# Designing an antibody Fv against a peptidylprolyl isomerase

The target, a peptidylprolyl isomerase: MGVEKEVIQAGTGPKPVPGQNVTVHCTGYGKNGDLSQKFWSTKDPGQQPFTFKIGQGQVIKGWDEGVLGMQLGEVARLRCTPDYAYGAGGFPAWGIQPNSALVFEIEVLRAQ

The starting antibody Fv: VH: QVQLQESGPGLVKPSETLSLTCTVSGFSLSGYFLHWVRQAPGKGLEWLGVIHSQGNKHYNTPFTSRLTISVDTSKNQFSLKLSSVTAADTAVYYCARAEGSPMDHWGQGTLVTVSS VL: EIVLTQSPDFQSVTPKEKVTITCRASQSVKNYLHWYQQKPDQSPKLLIKHASTLESGIPSRFSGSGSGTDFTLTINSLEAEDAATYYCQQADHFPFTFGQGTKLEIK

Predicted starting complex, target first:
């Protein structure tokens, strides 16, 4: 599987429907191949919660598929294979080498 | 065919906010990182910042208080706002994409002049 | 911040000659060093990625070498259309930085 979800905090209500706008907080892990080491967060200075239209390929596959399974208020960790994350390109300046697995801890703030 | 096109006002008054949009086509935004780079007349290239389609971003240090880069994936657009501009911000502004770190496609650039 | 110093700043060159441009980084950037060509009034164009990999569609007369701190762009048998400014760029550390540029003119 390209993305596996571990629930950290349960949410309520229905899961998002493809085409809805979903707003999330996210913390990304996998810096230098270490899935416990953060490389980025929407909670970092200068960042903000992110809104995207779910299920339509606007984000990496790990988010598009993983967040569809998440209720409002849910916090979960999404473990993504490289092809469900940044793939063969990676992003070296964030410490993400080519073909790196990543973990995203996502909180669903809104779904409309 | 991969295309990037910058747009926005060519003239901005000092102390105001410079606002530009890059419209992209021919590739999936989620597979690429999007950059802003500028070039003052007769000068070299200066990297401003990067954003991914999921909103994760990083700004060049001198600009962290004035620069906002954002993305609207439903419109295939990403944008740059630079507040409190001075004549030193006069430049050609480019958007560019990268799969990892090499910027393999660039827009044609748009000149922004900061003048009273 | 990683400083990239190119050499030379300017060179006037006869067609068909070999041209060598160097880029020195103030600290290692591994192989995350890229080369761009910018012709007058045009946007930059990627030539070489990851120090030595030729970008698709770029003529084989262009090549790159080096790793760590010392990098070289080589143009074997220069052609008239190669008159441009050449920039190296590192992407190993934020902020990304460019060299100051090397302007080539054709005699």
């Amino acid at each position: 599987m390209g993305v596996e979800k571990e629930v950290i905090q349960a949410g309520t209500g229905p899961k998002p429907v493809p085409g809805q706008n979903v707003t999330v907080h996210c913390t990304g892990y996998g810096k230098n191949g270490d899935l416990s080491q953060k490389f980025w967060s929407t909670k970092d200075p200068g960042q903000q919660p992110f809104t995207f239209k779910i299920g339509q390929g606007q984000v990496i596959k790990g988010w598009d598929e993983g967040v569809l399974g998440m209720q409002l208020g849910e916090v979960a960790r999404l473990r993504c294979t490289p092809d469900y994350a940044y793939g063969a390109g990676g992003f070296p300046a964030w410490g993400i080498q080519p073909n790196s697995a990543l973990v995203f801890e996502i909180e669903v703030l809104r779904a409309q | 065919q991969v295309q990037l096109q910058e747009s926005g006002p060519g003239l901005v008054k000092p102390s105001e906010t410079l606002s530009l949009t890059c419209t992209v086509s021919g590739f999936s935004l989620s597979g690429y990182f999007l950059h802003w780079v500028r070039q003052a007349p007769g000068k070299g290239l200066e990297w401003l910042g990067v954003i991914h389609s999921q909103g994760n971003k990083h700004y060049n240090t001198p600009f962290t208080s004035r620069l906002t880069i954002s993305v609207d994936t439903s419109k295939n657009q990403f944008s740059l706002k630079l507040s409190s501009v001075t004549a030193a911000d006069t430049a050609v502004y480019y958007c560019a994409r990268a799969e990892g770190s090499p910027m393999d496609h660039w827009g044609q650039g748009t000149l922004v002049t900061v003048s009273s | 911040e990683i400083v990239l110093t190119q050499s030379p700043d300017f060179q006037s060159v006869t067609p068909k000659e070999k041209v060598t441009i160097t880029c020195r980084a103030s600290q290692s950037v591994k192989n995350y060093l890229h080369w761009y060509q910018q012709k007058p009034d045009q946007s930059p164009k990627l030539l070489i990625k990851h120090a030595s990999t030729l970008e698709s569609g770029i003529p084989s007369r262009f090549s790159g070498s080096g790793s760590g701190t010392d990098f070289t762009l080589t143009i074997n048998s220069l052609e008239a259309e190669d008159a441009a400014t050449y920039y190296c760029q590192q992407a190993d550390h934020f902020p990304f930085t460019f060299g100051q540029g090397t302007k080539l003119e054709i005699k």

The site on the target includes a hydrophobic pocket around Trp40, Val59, Ile60, Trp63 and Tyr86, and a neighboring stretch from Phe91 to Trp94. The antibody's CDR-H2 loop meets the pocket, while both of its chains contact the stretch beside it. All structures and binding effects here are computed, not measured.

Antibody residues are marked HC (heavy chain) or LC (light chain), and unmarked residues belong to the target. Numbering runs sequentially along each chain. Each variant is compared with the parent sequence, meaning the best design so far.

## 1. HC Gly55Lys

Q: In short, what is the expected effect of HC Gly55Lys on binding?

A: It is expected to diminish binding greatly, so the parent sequence stays. HC Gly55, in CDR-H2, lightly brushes Trp40, Gln47 and Phe50. With lysine there, the complex cannot be modelled reliably. A long, charged side chain may simply have no room beside those aromatic rings.

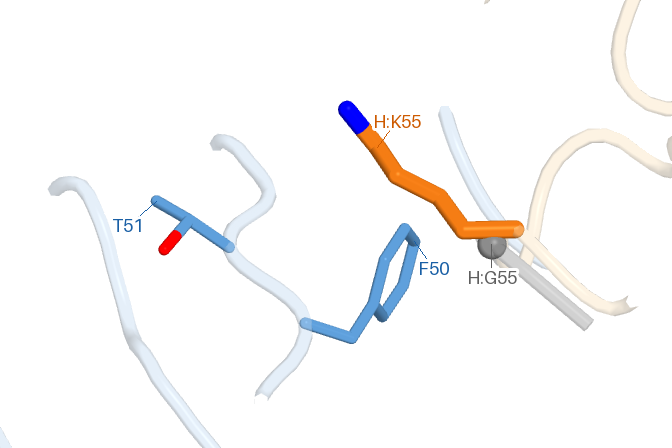
HC Gly55Lys near Phe50 and Thr51, with the old residue in gray, the new one in orange and target residues in blue. These views use one predicted model apiece and draw its polar contacts as dashes; the text follows the consensus of the predictions, so the two can differ.

## 2. HC Gln54Trp

Q: Does HC Gln54Trp compromise binding?

A: Yes, predicted binding is compromised, and glutamine stays. This CDR-H2 glutamine rests against Val59, Ile60 and Trp63 and hydrogen-bonds to the Ile60 backbone. Tryptophan still touches Ile60 and Trp63 and reaches Tyr86 and Phe104, but gives up Val59 and the backbone bond. HC Val50 also leaves Phe91, and the hydrogen bonds from HC Ser53 to Gln58 and LC Tyr32 to Gln97 disappear. Extra aromatic contact apparently cannot repay these losses.

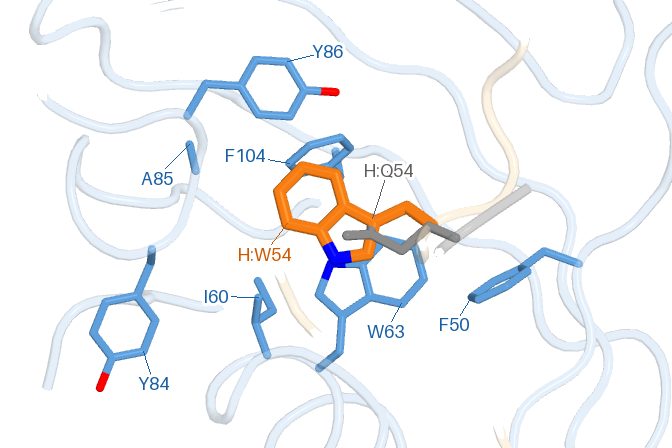
HC Gln54Trp among target residues including Ile60, Trp63, Tyr86 and Phe104.

## 3. HC Gly100Lys

Q: If the HC Gly100Lys variant were built, would it beat the parent sequence at binding?

A: Probably not; it is predicted to fall short and is dropped. The CDR-H3 glycine only grazes Gly89, Gly90 and Phe91. Lysine lies against these and Tyr86, whose backbone it hydrogen-bonds. However, HC Val50 loses Phe91, HC Asn56 loses Trp94, and LC Tyr32 loses its bond to Gln97. The local gains seem outweighed by disruption elsewhere.

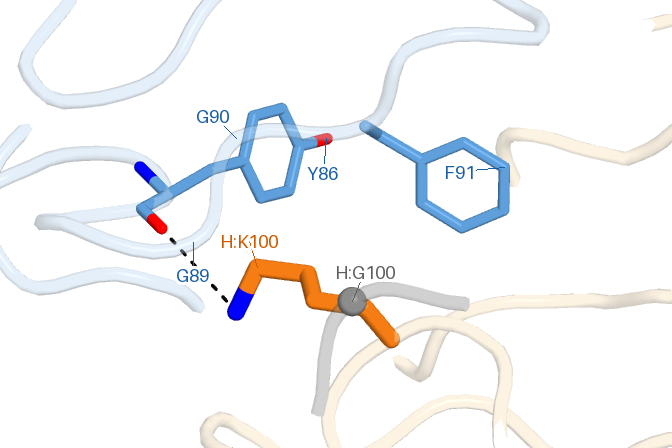
HC Gly100Lys with target Tyr86, Gly89, Gly90 and Phe91.

## 4. LC Ala91Leu

Q: Which binds more strongly, LC Ala91Leu or the parent sequence?

A: Neither; they look equivalent in the predictions, so alanine stays. Both side chains at this CDR-L3 position only skim Pro92 and Ala93, so the added bulk finds nothing new. HC Lys57 loses its packing against Gln47 at no evident cost.

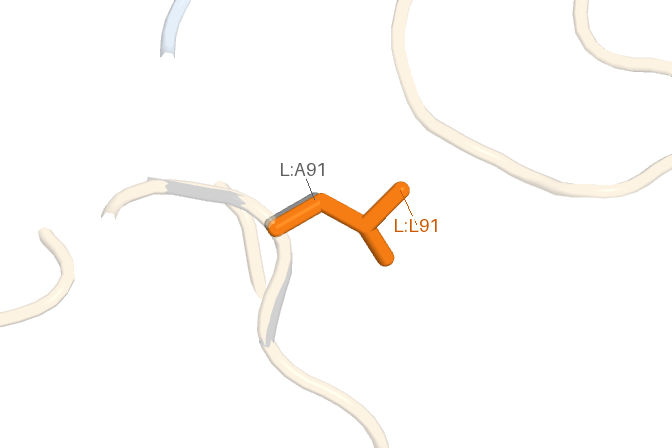
LC Ala91Leu, with no target residue close enough to draw.

## 5. HC Phe33Val

Q: Is HC Phe33Val predicted to strengthen or weaken binding?

A: It is predicted to weaken it, and phenylalanine is retained. The CDR-H1 ring nestles against Tyr86, Phe91 and Trp94, whereas valine no longer reaches Tyr86. HC Val50 gains contact with Trp94 and the HC Thr73 backbone bonds to Gln58, but LC Tyr32 loses its bond to Gln97. A large ring probably spans this aromatic cluster better.

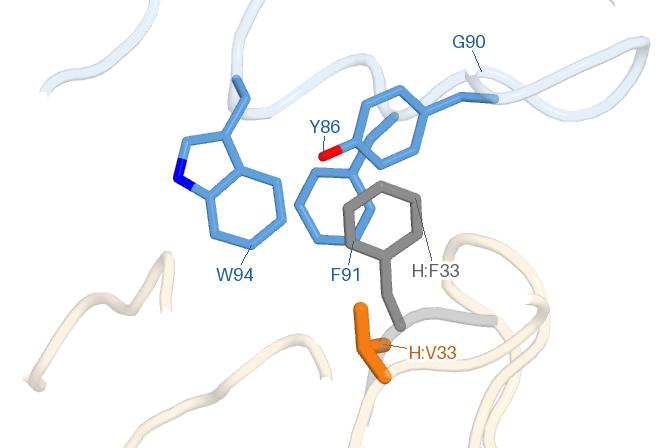
HC Phe33Val with target Tyr86, Gly90, Phe91 and Trp94.

## 6. HC Glu99Asp

Q: Does HC Glu99Asp improve recognition of the target?

A: No; predicted recognition is essentially unaffected, and glutamate stays. This CDR-H3 residue has only glancing contact with Gly89 and Gly90. Aspartate, shorter but equally charged, grazes Gly89 alone, suggesting that little depends on the extra reach.

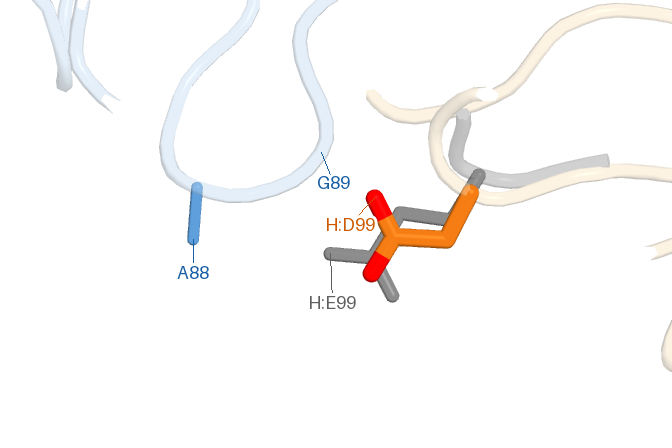
HC Glu99Asp near target Ala88 and Gly89.

## 7. HC Gly55Ile

Q: Briefly, what effect on binding is expected from HC Gly55Ile?

A: Binding is expected to diminish sharply, so glycine remains. Its light contacts with Trp40, Gln47 and Phe50 give way to a complex too uncertain to interpret. Isoleucine is hydrophobic, so lysine's charge is unlikely to be the whole problem at this position.

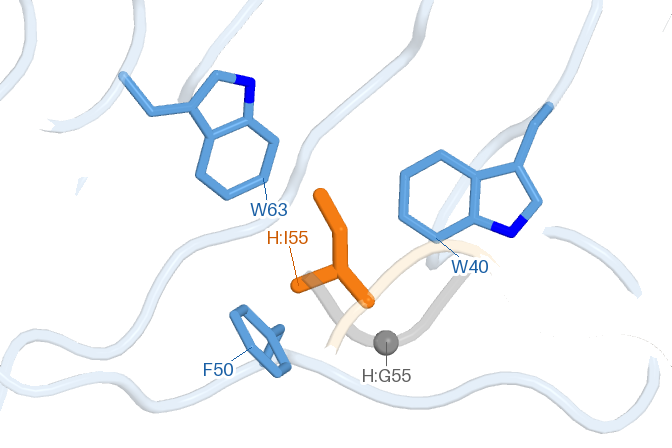
HC Gly55Ile with target Trp40, Phe50 and Trp63.

## 8. LC Ala91Ser

Q: Is binding compromised by LC Ala91Ser?

A: No, predicted binding is intact, though no better, so the parent sequence stands. Serine brushes Pro92 and Ala93 just as alanine does. With both a small polar and a larger nonpolar replacement tolerated, this position appears peripheral.

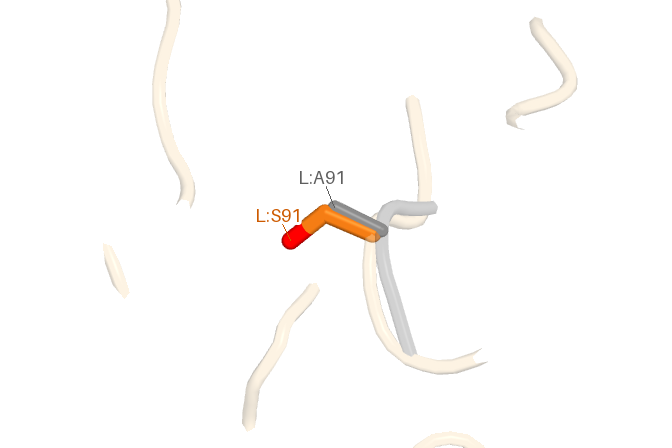
LC Ala91Ser, with no target residue within drawing range.

## 9. LC Asp92Met

Q: Assuming LC Asp92Met were built, would it bind better than the parent sequence?

A: Probably not; they are predicted to be even, and the variant is set aside. Methionine removes a negative charge from CDR-L3 but, like aspartate, makes only marginal contact with Pro92 and Ala93.

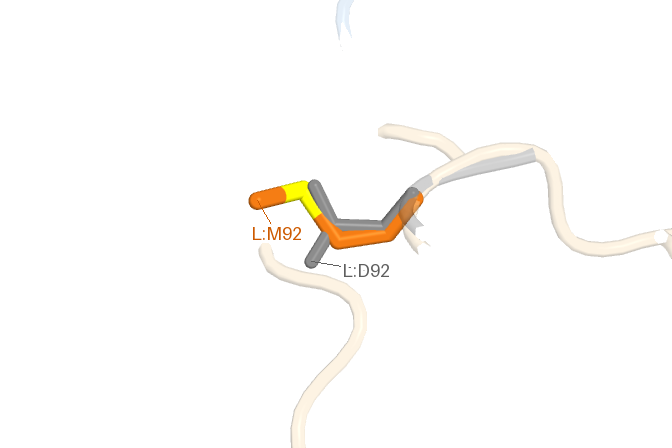
LC Asp92Met, with no target residue near enough to show.

## 10. HC Gly55Ser

Q: Ranked against the parent sequence, does HC Gly55Ser bind more or less strongly?

A: The parent sequence is predicted to bind far more strongly and is kept. Even serine yields no trustworthy model of the complex. The space beside Trp40, Gln47 and Phe50 may admit no side chain, or the loop may need a backbone shape that only glycine adopts easily.

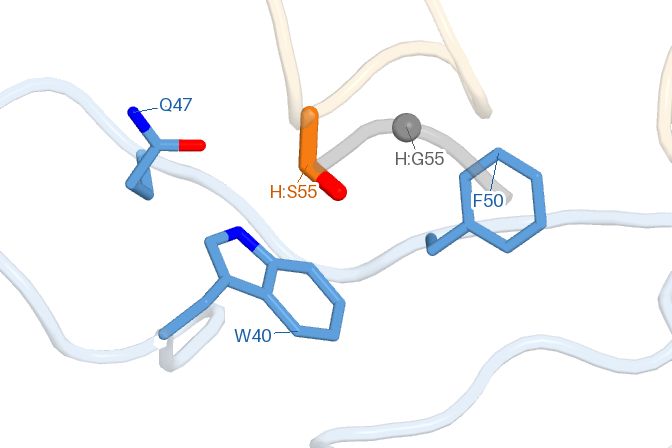
HC Gly55Ser with target Trp40, Gln47 and Phe50.

## 11. HC His52Asn

Q: Is the HC His52Asn variant predicted to strengthen or weaken binding?

A: It is predicted to strengthen it, and becomes the parent sequence. In CDR-H2, histidine leans on Tyr86, while the smaller asparagine hydrogen-bonds to it. HC His35 now meets Phe91, HC Val50 meets Trp94, and HC Ser28 bonds to the Gly57 backbone. In exchange, HC Asn56 loses its bond to Tyr86, LC Tyr32 its bond to Gln97, and HC Lys57 its packing against Gln47. The compact amide may let the heavy chain settle closer to the aromatic cluster.

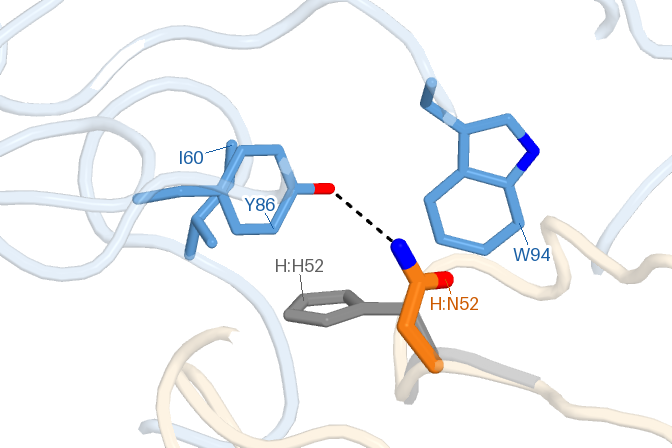
HC His52Asn with target Ile60, Tyr86 and Trp94.

## 12. HC Lys57Ser

Q: Does HC Lys57Ser confer improved recognition?

A: No, predicted recognition worsens, so lysine stays. Both residues bond to Gln47 through the CDR-H2 backbone, and serine adds a side-chain hydrogen bond to it. The contacts do not explain the decline, although lysine's length or charge may matter.

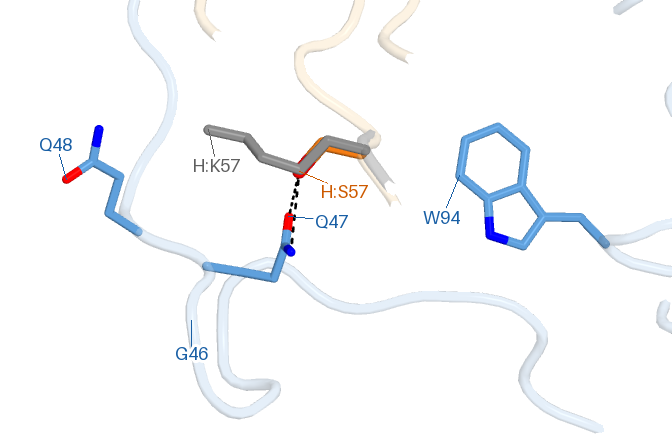
HC Lys57Ser with target Gly46, Gln47, Gln48 and Trp94.

## 13. LC Asp92Leu

Q: What is LC Asp92Leu expected to do to binding?

A: It is expected to enhance binding, and joins HC His52Asn in the parent sequence. Leucine, like aspartate, only skims Pro92 and Ala93, so the contacts offer no explanation. Charge removal alone is a doubtful reason, since methionine makes no difference here, albeit in an earlier parent sequence.

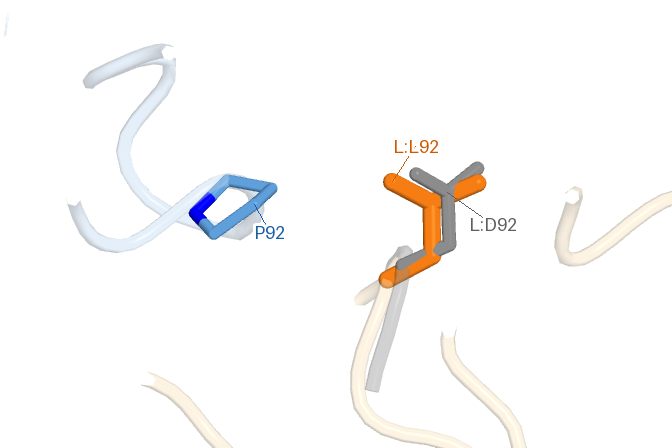
LC Asp92Leu beside target Pro92.

## 14. HC Gln54Asn

Q: Does HC Gln54Asn compromise binding?

A: Yes, predicted binding is severely compromised, and glutamine is kept. In the current parent sequence, glutamine also hydrogen-bonds to Tyr86. Asparagine, one methylene shorter, keeps Val59, Trp63 and the Ile60 backbone bond, but loses the Tyr86 bond and the close fit against Ile60. The HC Ser74 backbone also loses a bond to Gln58. Together with the tryptophan result, this suggests that the pocket needs both a polar tip and sufficient reach.

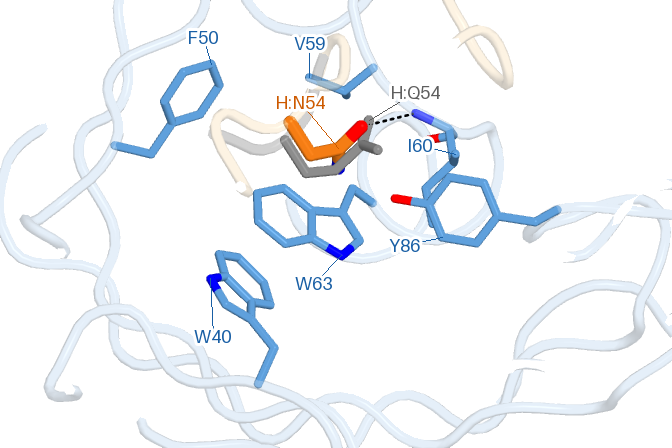
HC Gln54Asn among target residues including Val59, Ile60, Trp63 and Tyr86.

## 15. HC Asn56Met

Q: If HC Asn56Met were built, would it beat the parent sequence at binding?

A: Most likely, yes; predicted binding improves, and the substitution is carried forward. This CDR-H2 asparagine touches Trp40 and Trp94 and hydrogen-bonds to Trp40. Methionine gives up that bond but contacts Phe39 and Tyr86 as well as both tryptophans. Its flexible, nonpolar chain plausibly suits this aromatic lining. The HC Ser74 backbone bond to Gln58 is lost here too, so it appears dispensable.

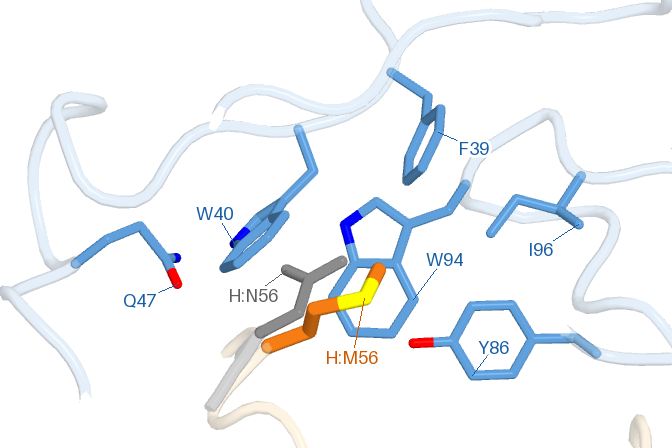
HC Asn56Met among target residues including Phe39, Trp40, Tyr86 and Trp94.

## The resulting design

The best design overall carries HC His52Asn/HC Asn56Met/LC Asp92Leu and is predicted to bind far better than the starting Fv, with a confidently modelled interface.

Its sequence: VH: QVQLQESGPGLVKPSETLSLTCTVSGFSLSGYFLHWVRQAPGKGLEWLGVINSQGMKHYNTPFTSRLTISVDTSKNQFSLKLSSVTAADTAVYYCARAEGSPMDHWGQGTLVTVSS VL: EIVLTQSPDFQSVTPKEKVTITCRASQSVKNYLHWYQQKPDQSPKLLIKHASTLESGIPSRFSGSGSGTDFTLTINSLEAEDAATYYCQQALHFPFTFGQGTKLEIK

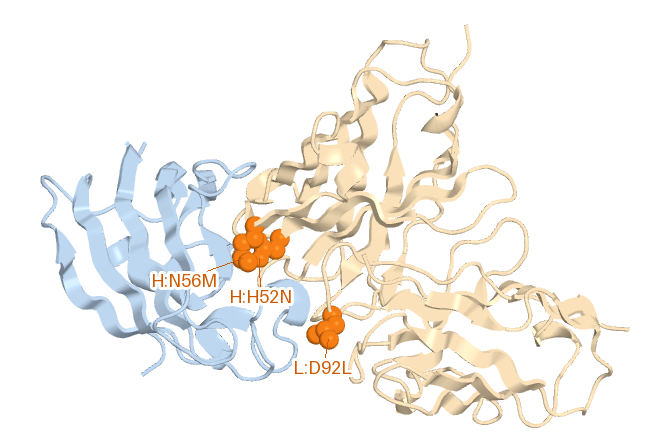
The whole final complex, with the target pale blue, the binder pale orange and side chains that differ from the start as orange spheres.

## What this target wants from a binder

The predictions favor an interface centered on CDR-H2: a compact hydrogen-bonding asparagine at HC 52, a glutamine at HC 54 that reaches both the Ile60 backbone and Tyr86, glycine at HC 55, and a flexible, hydrophobic methionine at HC 56. They also favor lysine over serine at HC 57 and an aromatic ring at HC 33.

LC Phe94 and LC Phe96 cover Phe91 and Ala93, though no variant tests them. At the fringe, leucine is favored at LC 92 for unclear reasons, while LC 91 and HC 99 are indifferent to the substitutions tried.

The predictions argue most strongly against adding a side chain at HC 55 or shortening HC 54. They also disfavor tryptophan at HC 54, valine at HC 33 and lysine at HC 100. A new contact is best weighed against what the rest of the interface gives up.